The starting design is a 70-residue helical minibinder aimed at dihydrofolate reductase from Parvularculaceae. Its second and third helices lie against a target helix that is acidic at one end and hydrophobic at the other, and they also reach the target's N-terminal segment and a nearby strand and loops.

Target: MIDRQTNIRLAIVVAMARNYVIGKDDGLPWQLPDDLKWFRQVTMGKPIIMGRVTFDSIGKALPGRDNIVISRNNDFQEGNVTVAGDMEDAIAIAEAFAIARDVNEIAIIGGAQIYAEALPNVSRLYLTEIDADIEGDTFFPTFSMDEWDRSVAQEITSDDRNQYAARMLTLDRKA

Starting design: DEREEVIKRAEEIYEKYSKLKKKTPKIKNILRVIKRILKRAESSSPQSLKQLRIALEFFAKIYEEEEKKQ

In silico complex, binder last:
């Protein structure tokens, strides 16, 4: 008998430049309001897992989502978030939240170290592919596109609101 | 101690769900999460243990409703 994994998917949500940059100076080195809209769309109503630096960069718990912050610092406390000591515990806690909400997806939202830890365990990437090389100091881990089936969900053209052209991709890991 | 309490509680709740005849997708997910908690409880931080215990009590609370759906 084939033993199946939970029906709760781990997914990464990330926007990255052509050169794999995802951040600079603990922030985003671009202005892409339509990517923020996409981010909200794919995360709303789900448990979200992030590192401490990403939480500090956002500056608050994101409404409508169970916010789980990974911190090794036992003194870190924030009233509107759940704190986990590492990724394995964060996933277990997030799965409980997903069951409580009756949703089947957990979103991992960064940063670079959190993405690197999560990537072996995720089955979906919501990837915004920004059509530019952008100077930055934080990078998404190298991965093989051959392991993933890609589809284009949406496209952004560069204009007075969105600094760069981009594609919002859904990548599903091949069985 | 708190670690031992989490382990004992996880085992109790696991046994209750394991005895349900119909293993719906939700019940299968709950069983797998409790197994993950059991694997983690020996090494989880105090912050994590607190949250894992809250998760277990949530599963215990909804057990009655899940049992009725059998």
């Amino acid at each position: 008998m084939i033993d199946r994994q939970t029906n709760i998917r781990l997914a990464i949500v990330v926007a990255m430049a052509r050169n794999y940059v995802i951040g600079k100076d603990d922030g985003l080195p671009w202005q892409l309001p339509d990517d923020l809209k996409w981010f909200r769309q794919v995360t709303m109503g789900k448990p979200i897992i992030m590192g401490r630096v990403t939480f500090d960069s956002i500056g608050k718990a994101l409404p409508g989502r169970d916010n789980i912050v990974i911190s090794r610092n036992n003194d870190f406390q924030e009233g509107n978030v759940t704190v986990a000591g590492d990724m394995e515990d964060a996933i277990a806690i997030a799965e409980a939240f997903a069951i409580a909400r009756d949703v089947n997806e957990i979103a991992i939202i960064g940063g670079a170290q959190i993405y690197a830890e999560a990537l072996p365990n995720v089955s979906r990437l919501y990837l915004t592919e920004i059509d530019a090389d952008i100077e930055g100091d934080t990078f998404f881990p190298t991965f093989s596109m051959d392991e993933w089936d890609r589809s284009v969900a949406q496209e952004i053209t560069s204009d007075d609101r969105n600094q760069y052209a981009a594609r919002m991709l859904t990548l599903d890991r091949k069985a | 101690d708190e670690r031992e309490e989490v382990i004992k509680r996880a085992e109790e709740i696991y046994e209750k769900y394991s005895k349900l005849k119909k293993k719906t997708p939700k019940i299968k997910n709950i069983l797998r999460v409790i197994k993950r908690i059991l694997k983690r409880a020996e090494s989880s931080s105090p912050q994590s243990l607190k949250q894992l215990r809250i998760a277990l009590e949530f599963f215990a609370k909804i057990y009655e409703e899940e049992e009725k759906k059998q």

All structures and effects here come from structure prediction, not measurement, and real binding may differ. Mutated residues are always the binder's, and the residues they touch are the target's.

The first mutant combines V33H, S45I and F59P. Val33 rests on Glu95, Ser45 only grazes the target, and Phe59 covers Ala96 and Ile99. This mutant is predicted to bind far worse. His33 hydrogen-bonds to Glu95 and Ile45 meets Gly85, but Pro59 holds no steady contact, and the binder's Lys26 and Asn29 let go of Ile99. Proline probably disturbs helix 3 as well as removing a hydrophobic ring.

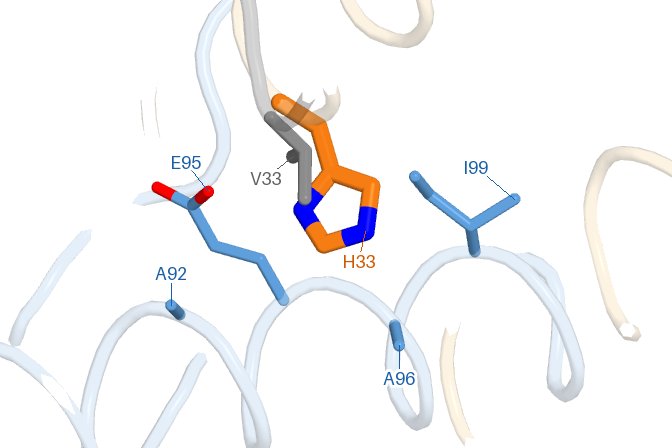
V33H near target Ala92, Glu95, Ala96 and Ile99, with the old side chain gray, the new one orange and the target's residues blue. In every panel, a dashed line is a polar contact in that particular model; the text counts only contacts that most of the models share.

Next come N29D, Q47N and I54K. Asn29 touches Thr6, Ile8, Ile99 and the Asn7 backbone. Gln47 touches Asn74, Val83 and the Asn73 backbone, while Ile54 has no steady partner. The calculation favors the trio, which becomes the working design. Asp29 keeps the Asn7 hydrogen bond, the shorter Asn47 bonds to Gln77 and the Asn74 backbone, and the binder's Pro46 settles against Asn74. Lys54 stays free. A closer fit to this loop may explain the gain, though no mutation is isolated.

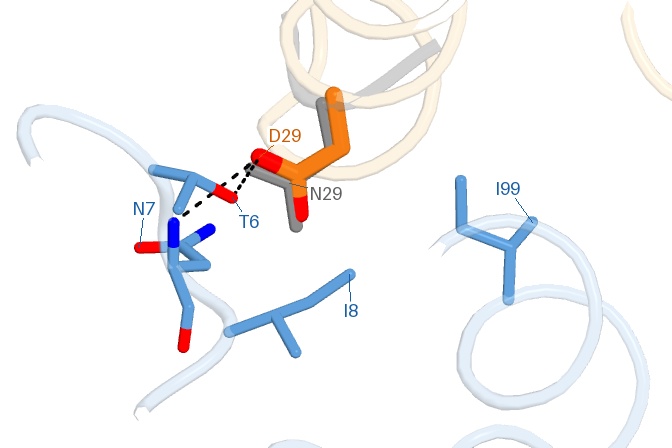
N29D beside target Thr6, Asn7, Ile8 and Ile99.

R32K, R36K and R40Q replace three arginines on helix 2. Arg32 lies along Gln5 and Thr6, Arg36 forms a salt bridge with Glu95, and Arg40 pairs with Asp86, Glu88 and Asp89. The set is predicted to be severely damaging, and the model can no longer place the binder reliably. The lysines keep their charge, so the likeliest cause is neutral Gln40 facing three carboxylates.

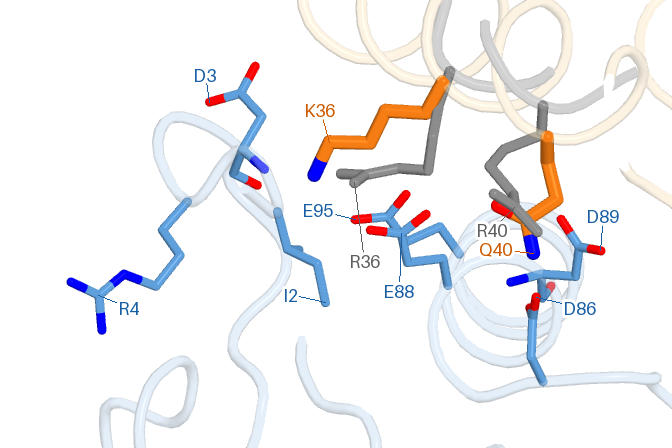
R36K and R40Q overlaid on the working design's pose, near target Asp86, Glu88, Asp89 and Glu95.

S45N, P46L and N47E alter the start of helix 3, where Ser45 skims the surface, Pro46 meets Asn74, and Asn47 touches Asn74, Gln77 and Val83. Predicted binding is about unchanged, so the working design stays. All three new side chains make faint contact at most, which suggests that this edge of the interface has some slack.

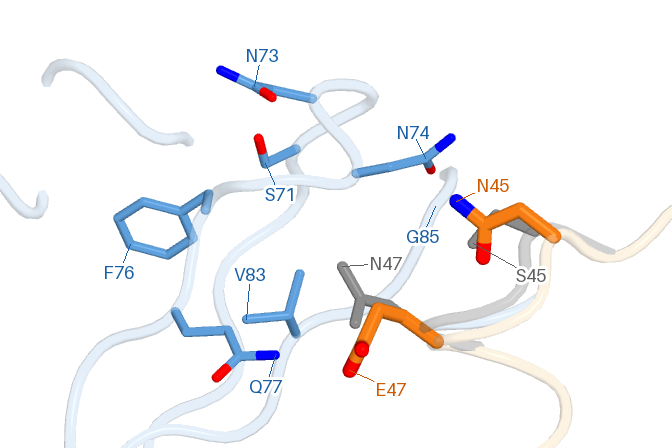
N47E and S45N near target Asn74, Gln77, Val83 and Gly85.

Another mutant carries I30F, R36A and P46L. Ile30 sits on Ile99, Arg36 reaches Glu95, Ala92 and the Asp3 backbone, and Pro46 touches Asn74. It is strongly disfavored by the calculation, with no dependable binding mode. Leu46 was tolerated in the previous mutant, so suspicion falls on the lost Glu95 salt bridge or on a bulky ring crowding Ile99.

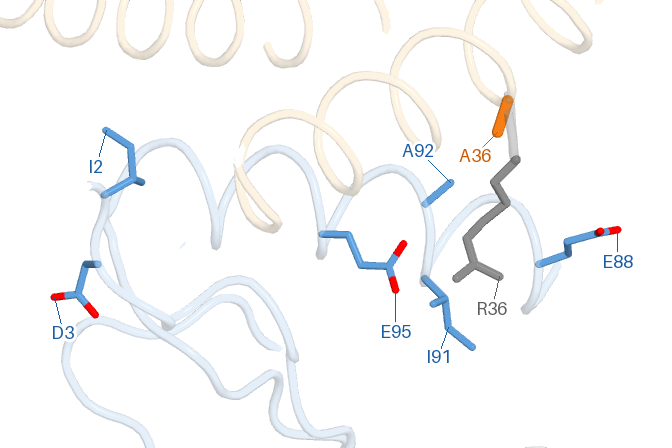
R36A near target Asp3, Ala92 and Glu95.

With P25R, D29N and S45D, two residues that scarcely reach the target change along with Asp29, which contacts Ile99 and the Asn7 backbone. The result is predicted to bind much more weakly. Arg25 only brushes Asn104, Asn29 lacks the Asn7 hydrogen bond, and the binder's Arg32, Pro46 and Asn47 each lose a contact. Asp45 lands close to Asp89, so repulsion between the two acids is a plausible contributor.

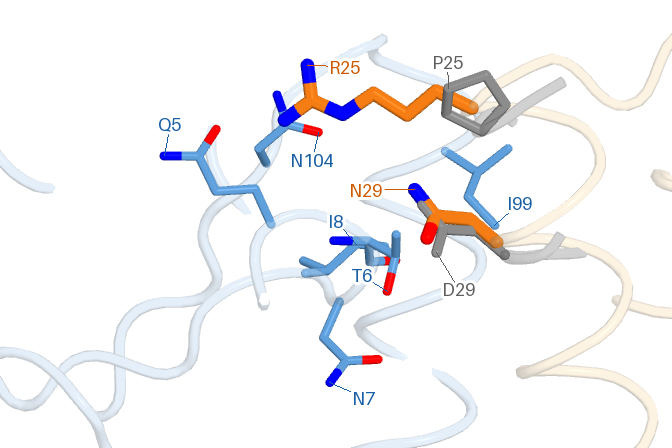
D29N and P25R near target Asn7, Ile8, Ile99 and Asn104.

D29E, R36M and S48Y each replace a polar contact: Asp29 with the Asn7 backbone, Arg36 with Glu95, and Ser48 with Asp89 and the Gly85 backbone. Together they are predicted to weaken binding greatly, leaving the binder's position uncertain. Methionine cannot form a salt bridge, and tyrosine may be too large for the serine's close fit.

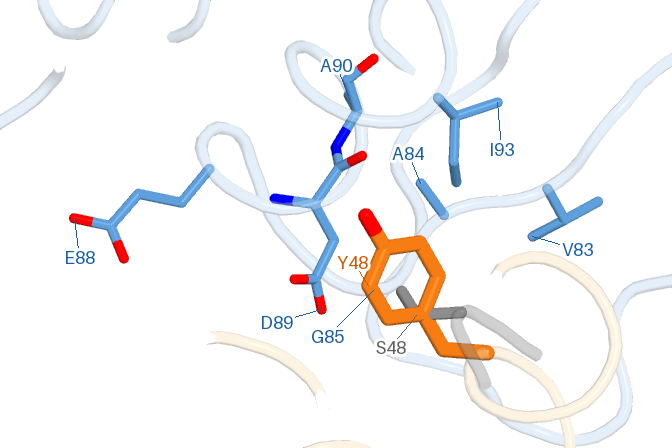
S48Y overlaid on the working design's pose, near target Gly85, Asp89 and Ile93.

Now take R32L, R36K and L52F. Arg32 lies on Gln5 and Thr6, bonding to the Gln5 backbone, Arg36 pairs with Glu95, and Leu52 touches Ile93. This combination is predicted to bind more tightly, and all three mutations enter the working design. Leu32 lies against Arg4, Gln5 and Thr6, Lys36 retains the salt bridge, and Phe52 spans Asp89 and Ile93. The added packing may outweigh the backbone hydrogen bonds given up at binder positions 32, 36 and 47.

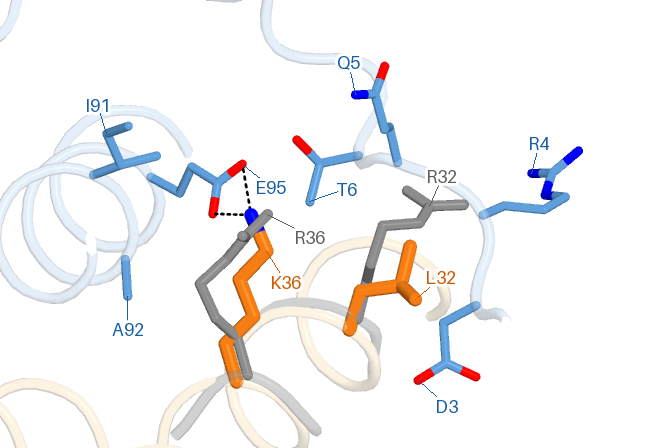
R36K and R32L near target Arg4, Gln5, Thr6, Ala92 and Glu95.

L32Y, R40E and F59I follow. Leu32 covers the target's N-terminal segment, Arg40 engages the three acids, and Phe59 covers Ala96 and Ile99. The calculation disfavors this mutant heavily, and the binder shifts. Tyr32 finds the Asp3 backbone, but Ile59 reaches only Ala96, and Glu40 sits near Glu88 and Asp89. Turning attraction into repulsion there probably accounts for much of the loss.

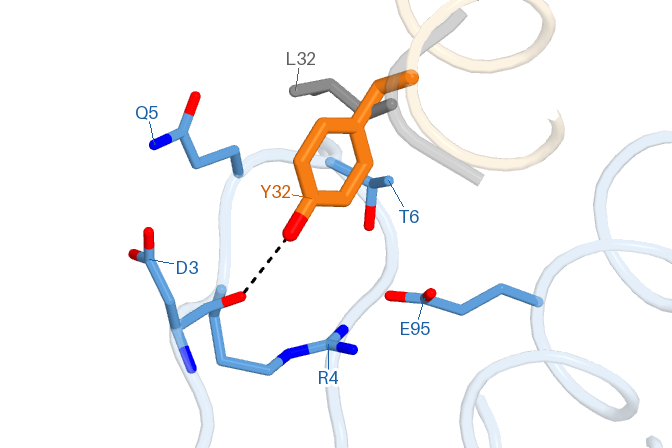
L32Y near target Asp3, Arg4, Gln5 and Thr6.

In the mutant with L32F, R40E and F52L, the old contacts are Leu32 on Arg4 through Thr6, Arg40 on the acidic cluster, and Phe52 on Asp89 and Ile93. Binding is predicted to be far worse. The binder moves so that Glu40 pairs with Arg101, while Phe32 and Leu52 hardly touch anything. A new salt bridge seems a poor exchange for the original site.

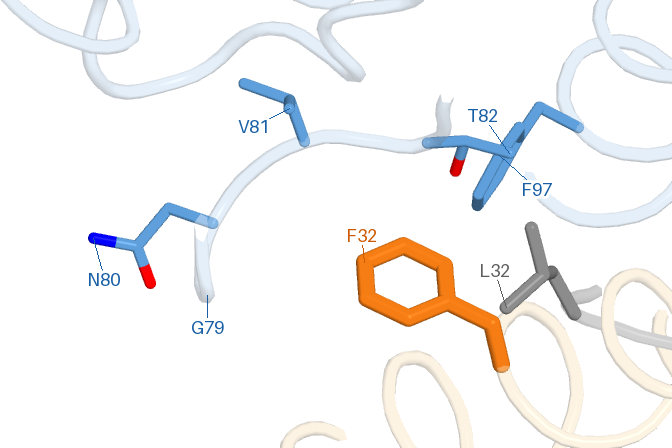
L32F near target Asn80, Thr82 and Phe97, with the old binder overlaid on the new pose.

V33R, R40A and F59M change the residues facing Glu95, the acidic cluster and the Ala96/Ile99 patch, respectively. The predicted damage is large, and no convincing complex emerges. Alanine leaves the three acids without their partner, and an arginine elsewhere on helix 2 apparently cannot compensate, although any of the mutations could contribute.

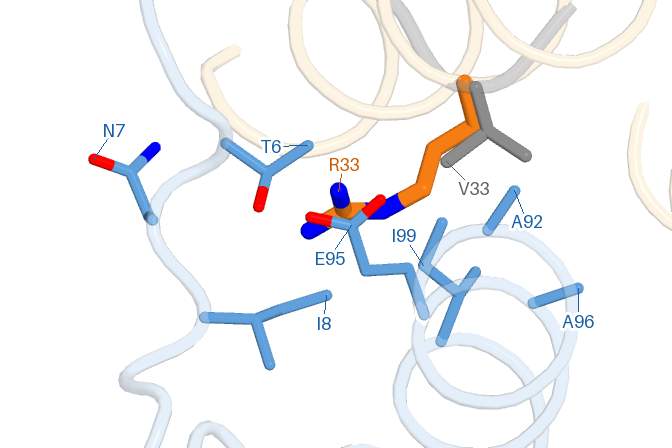
V33R overlaid on the working design's pose, near target Ala92, Glu95, Ala96 and Ile99.

Consider L32A, N47F and K50E. Leu32 contacts Arg4 through Thr6, Asn47 bonds to Gln77 and touches Val83, and Lys50 just reaches Gln77. This mutant is predicted to bind worse. Ala32 makes only glancing contact, Phe47 leans on Asn74 and Val83 without the hydrogen bond, and Glu50 has no steady partner. Thinner packing at the target's N-terminus is one likely cost.

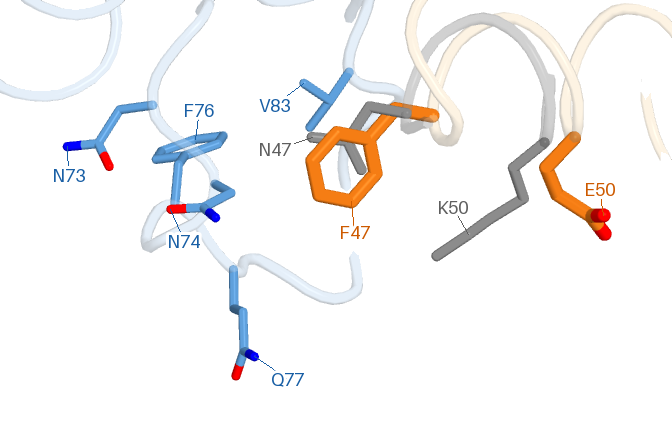
N47F and K50E near target Asn74, Gln77 and Val83.

S48Q, Q51M and F59W all fall on helix 3. Ser48 bonds to Gly85 and Asp89, Gln51 lies against Thr82 and Ile93, and Phe59 sits on Ala96 and Ile99. They are predicted to weaken binding sharply, and the binder has no well-defined placement. Larger side chains at 48 and 59 could push the helix away, but there are no reliable contacts to confirm that.

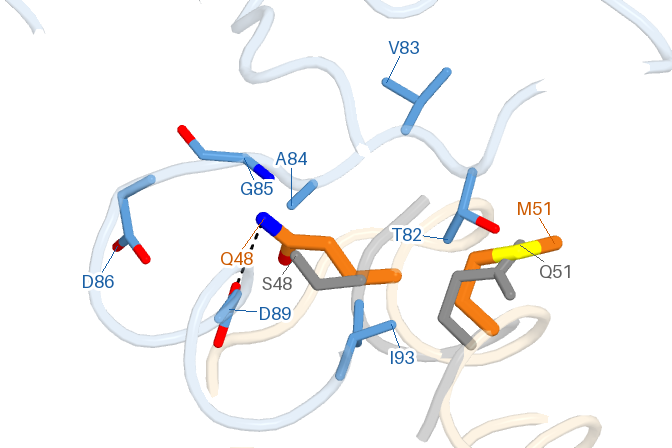
S48Q and Q51M near target Thr82, Gly85, Asp89 and Ile93.

L32G, K35Y and F59R replace the leucine on the target's N-terminal segment, a lysine that grazes Met1, and the ring over Ala96 and Ile99. The mutant is predicted to bind much more weakly despite several new contacts. Tyr35 meets Asp3 and Arg4, the binder's Tyr14 bonds to Arg4, and Arg59 bonds to the Ala96 backbone. However, Gly32 offers almost no packing and may loosen helix 2, and a charged group probably suits the hydrophobic patch poorly.

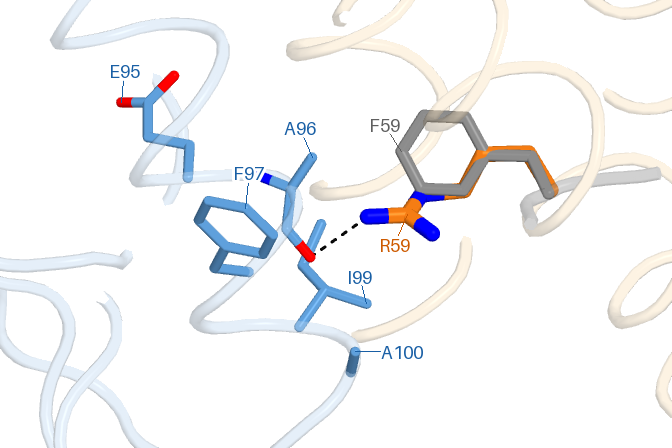
F59R near target Ala96, Ile99 and Ala100.

Then come D29N, S45N and R53A. Asp29 touches Thr6, Asn7 and Ile99, whereas Ser45 and Arg53 have little or no contact. The set is predicted to be tolerated, with no clear gain, and is not kept. Asn29 holds the Asn7 backbone and adds another hydrogen bond to that residue, while Asn45 bonds to Asn74. Position 29 therefore seems not to need a negative charge.

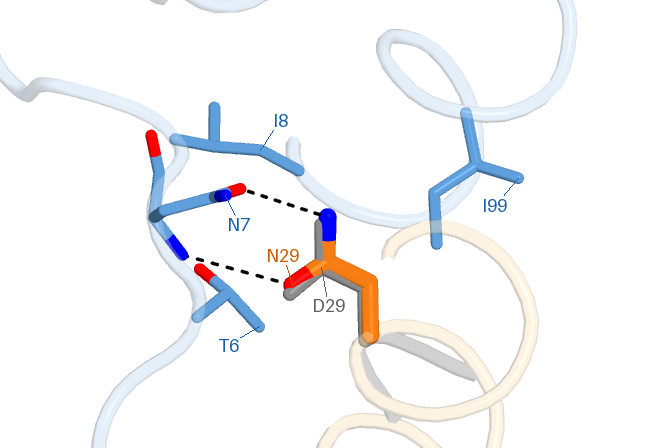
D29N beside target Thr6, Asn7, Ile8 and Ile99.

For K26N, S45A and N47E, the original contacts are Lys26 on Ile99, Ser45 faintly on the surface, and Asn47 on Gln77 and Val83. The calculation disfavors the change. Asn26 barely reaches Ile99, Ala45 remains marginal, Glu47 keeps only Val83, and the binder's Lys36 and Pro46 each lose a packing contact. Since Glu47 was tolerated in an earlier background, the shorter side chain at 26 is a reasonable suspect.

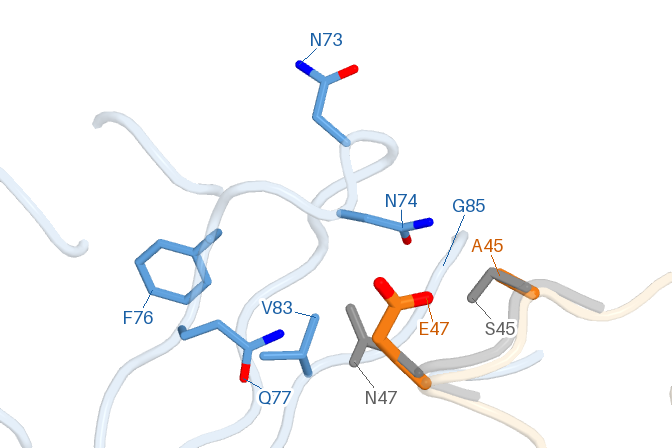
N47E and S45A near target Asn74, Gln77, Val83 and Gly85.

K26R, K28R and R40K swap one basic residue for another. Lys26 touches Ile99, Lys28 has no steady partner, and Arg40 pairs with the acidic cluster. The calculation sees little difference, and the working design stands. Arg26 adds a bond to the Ile99 backbone, Arg28 comes near the like-charged Arg4, and Lys40 keeps all three salt bridges. Positive charge at 40 appears to matter more than which residue supplies it.

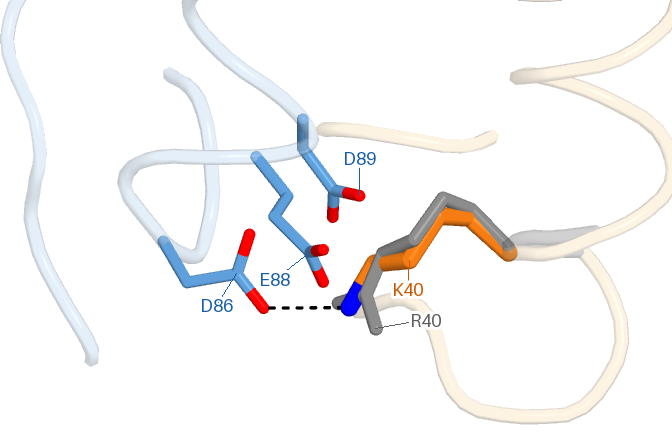
R40K facing target Asp86, Glu88 and Asp89.

The best design overall carries N29D, R32L, R36K, Q47N, L52F and I54K. It is predicted to bind better than the start, with a confidently modelled interface.

Final design: DEREEVIKRAEEIYEKYSKLKKKTPKIKDILLVIKKILKRAESSSPNSLKQFRKALEFFAKIYEEEEKKQ

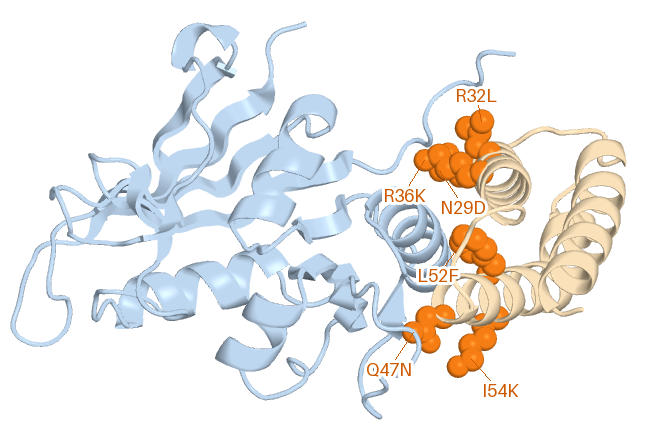
The final complex, with the target pale blue, the binder pale orange and the side chains that differ from the start as orange spheres.

Every mutant changed three residues, so lessons about single positions are inferences. The predictions most consistently favor arginine or lysine at binder position 40, facing target Asp86, Glu88 and Asp89, and at 36, facing Glu95. They also favor hydrophobic cover on the target helix: Phe52 on Ile93, Phe58 on Ala100, Phe59 on Ala96 and Ile99, and Ile30 and a long side chain at 26 on Ile99.

Around that core, the favored binder has leucine at 32 against the target's N-terminal segment, aspartate or asparagine at 29 for the Asn7 backbone, and a small serine at 48 for Gly85 and Asp89. Positions 45 to 47 look more forgiving. The predictions argue against losing the charge at 36 or 40, placing acids near Asp89, adding bulk at 48, shrinking 32, or replacing Phe59.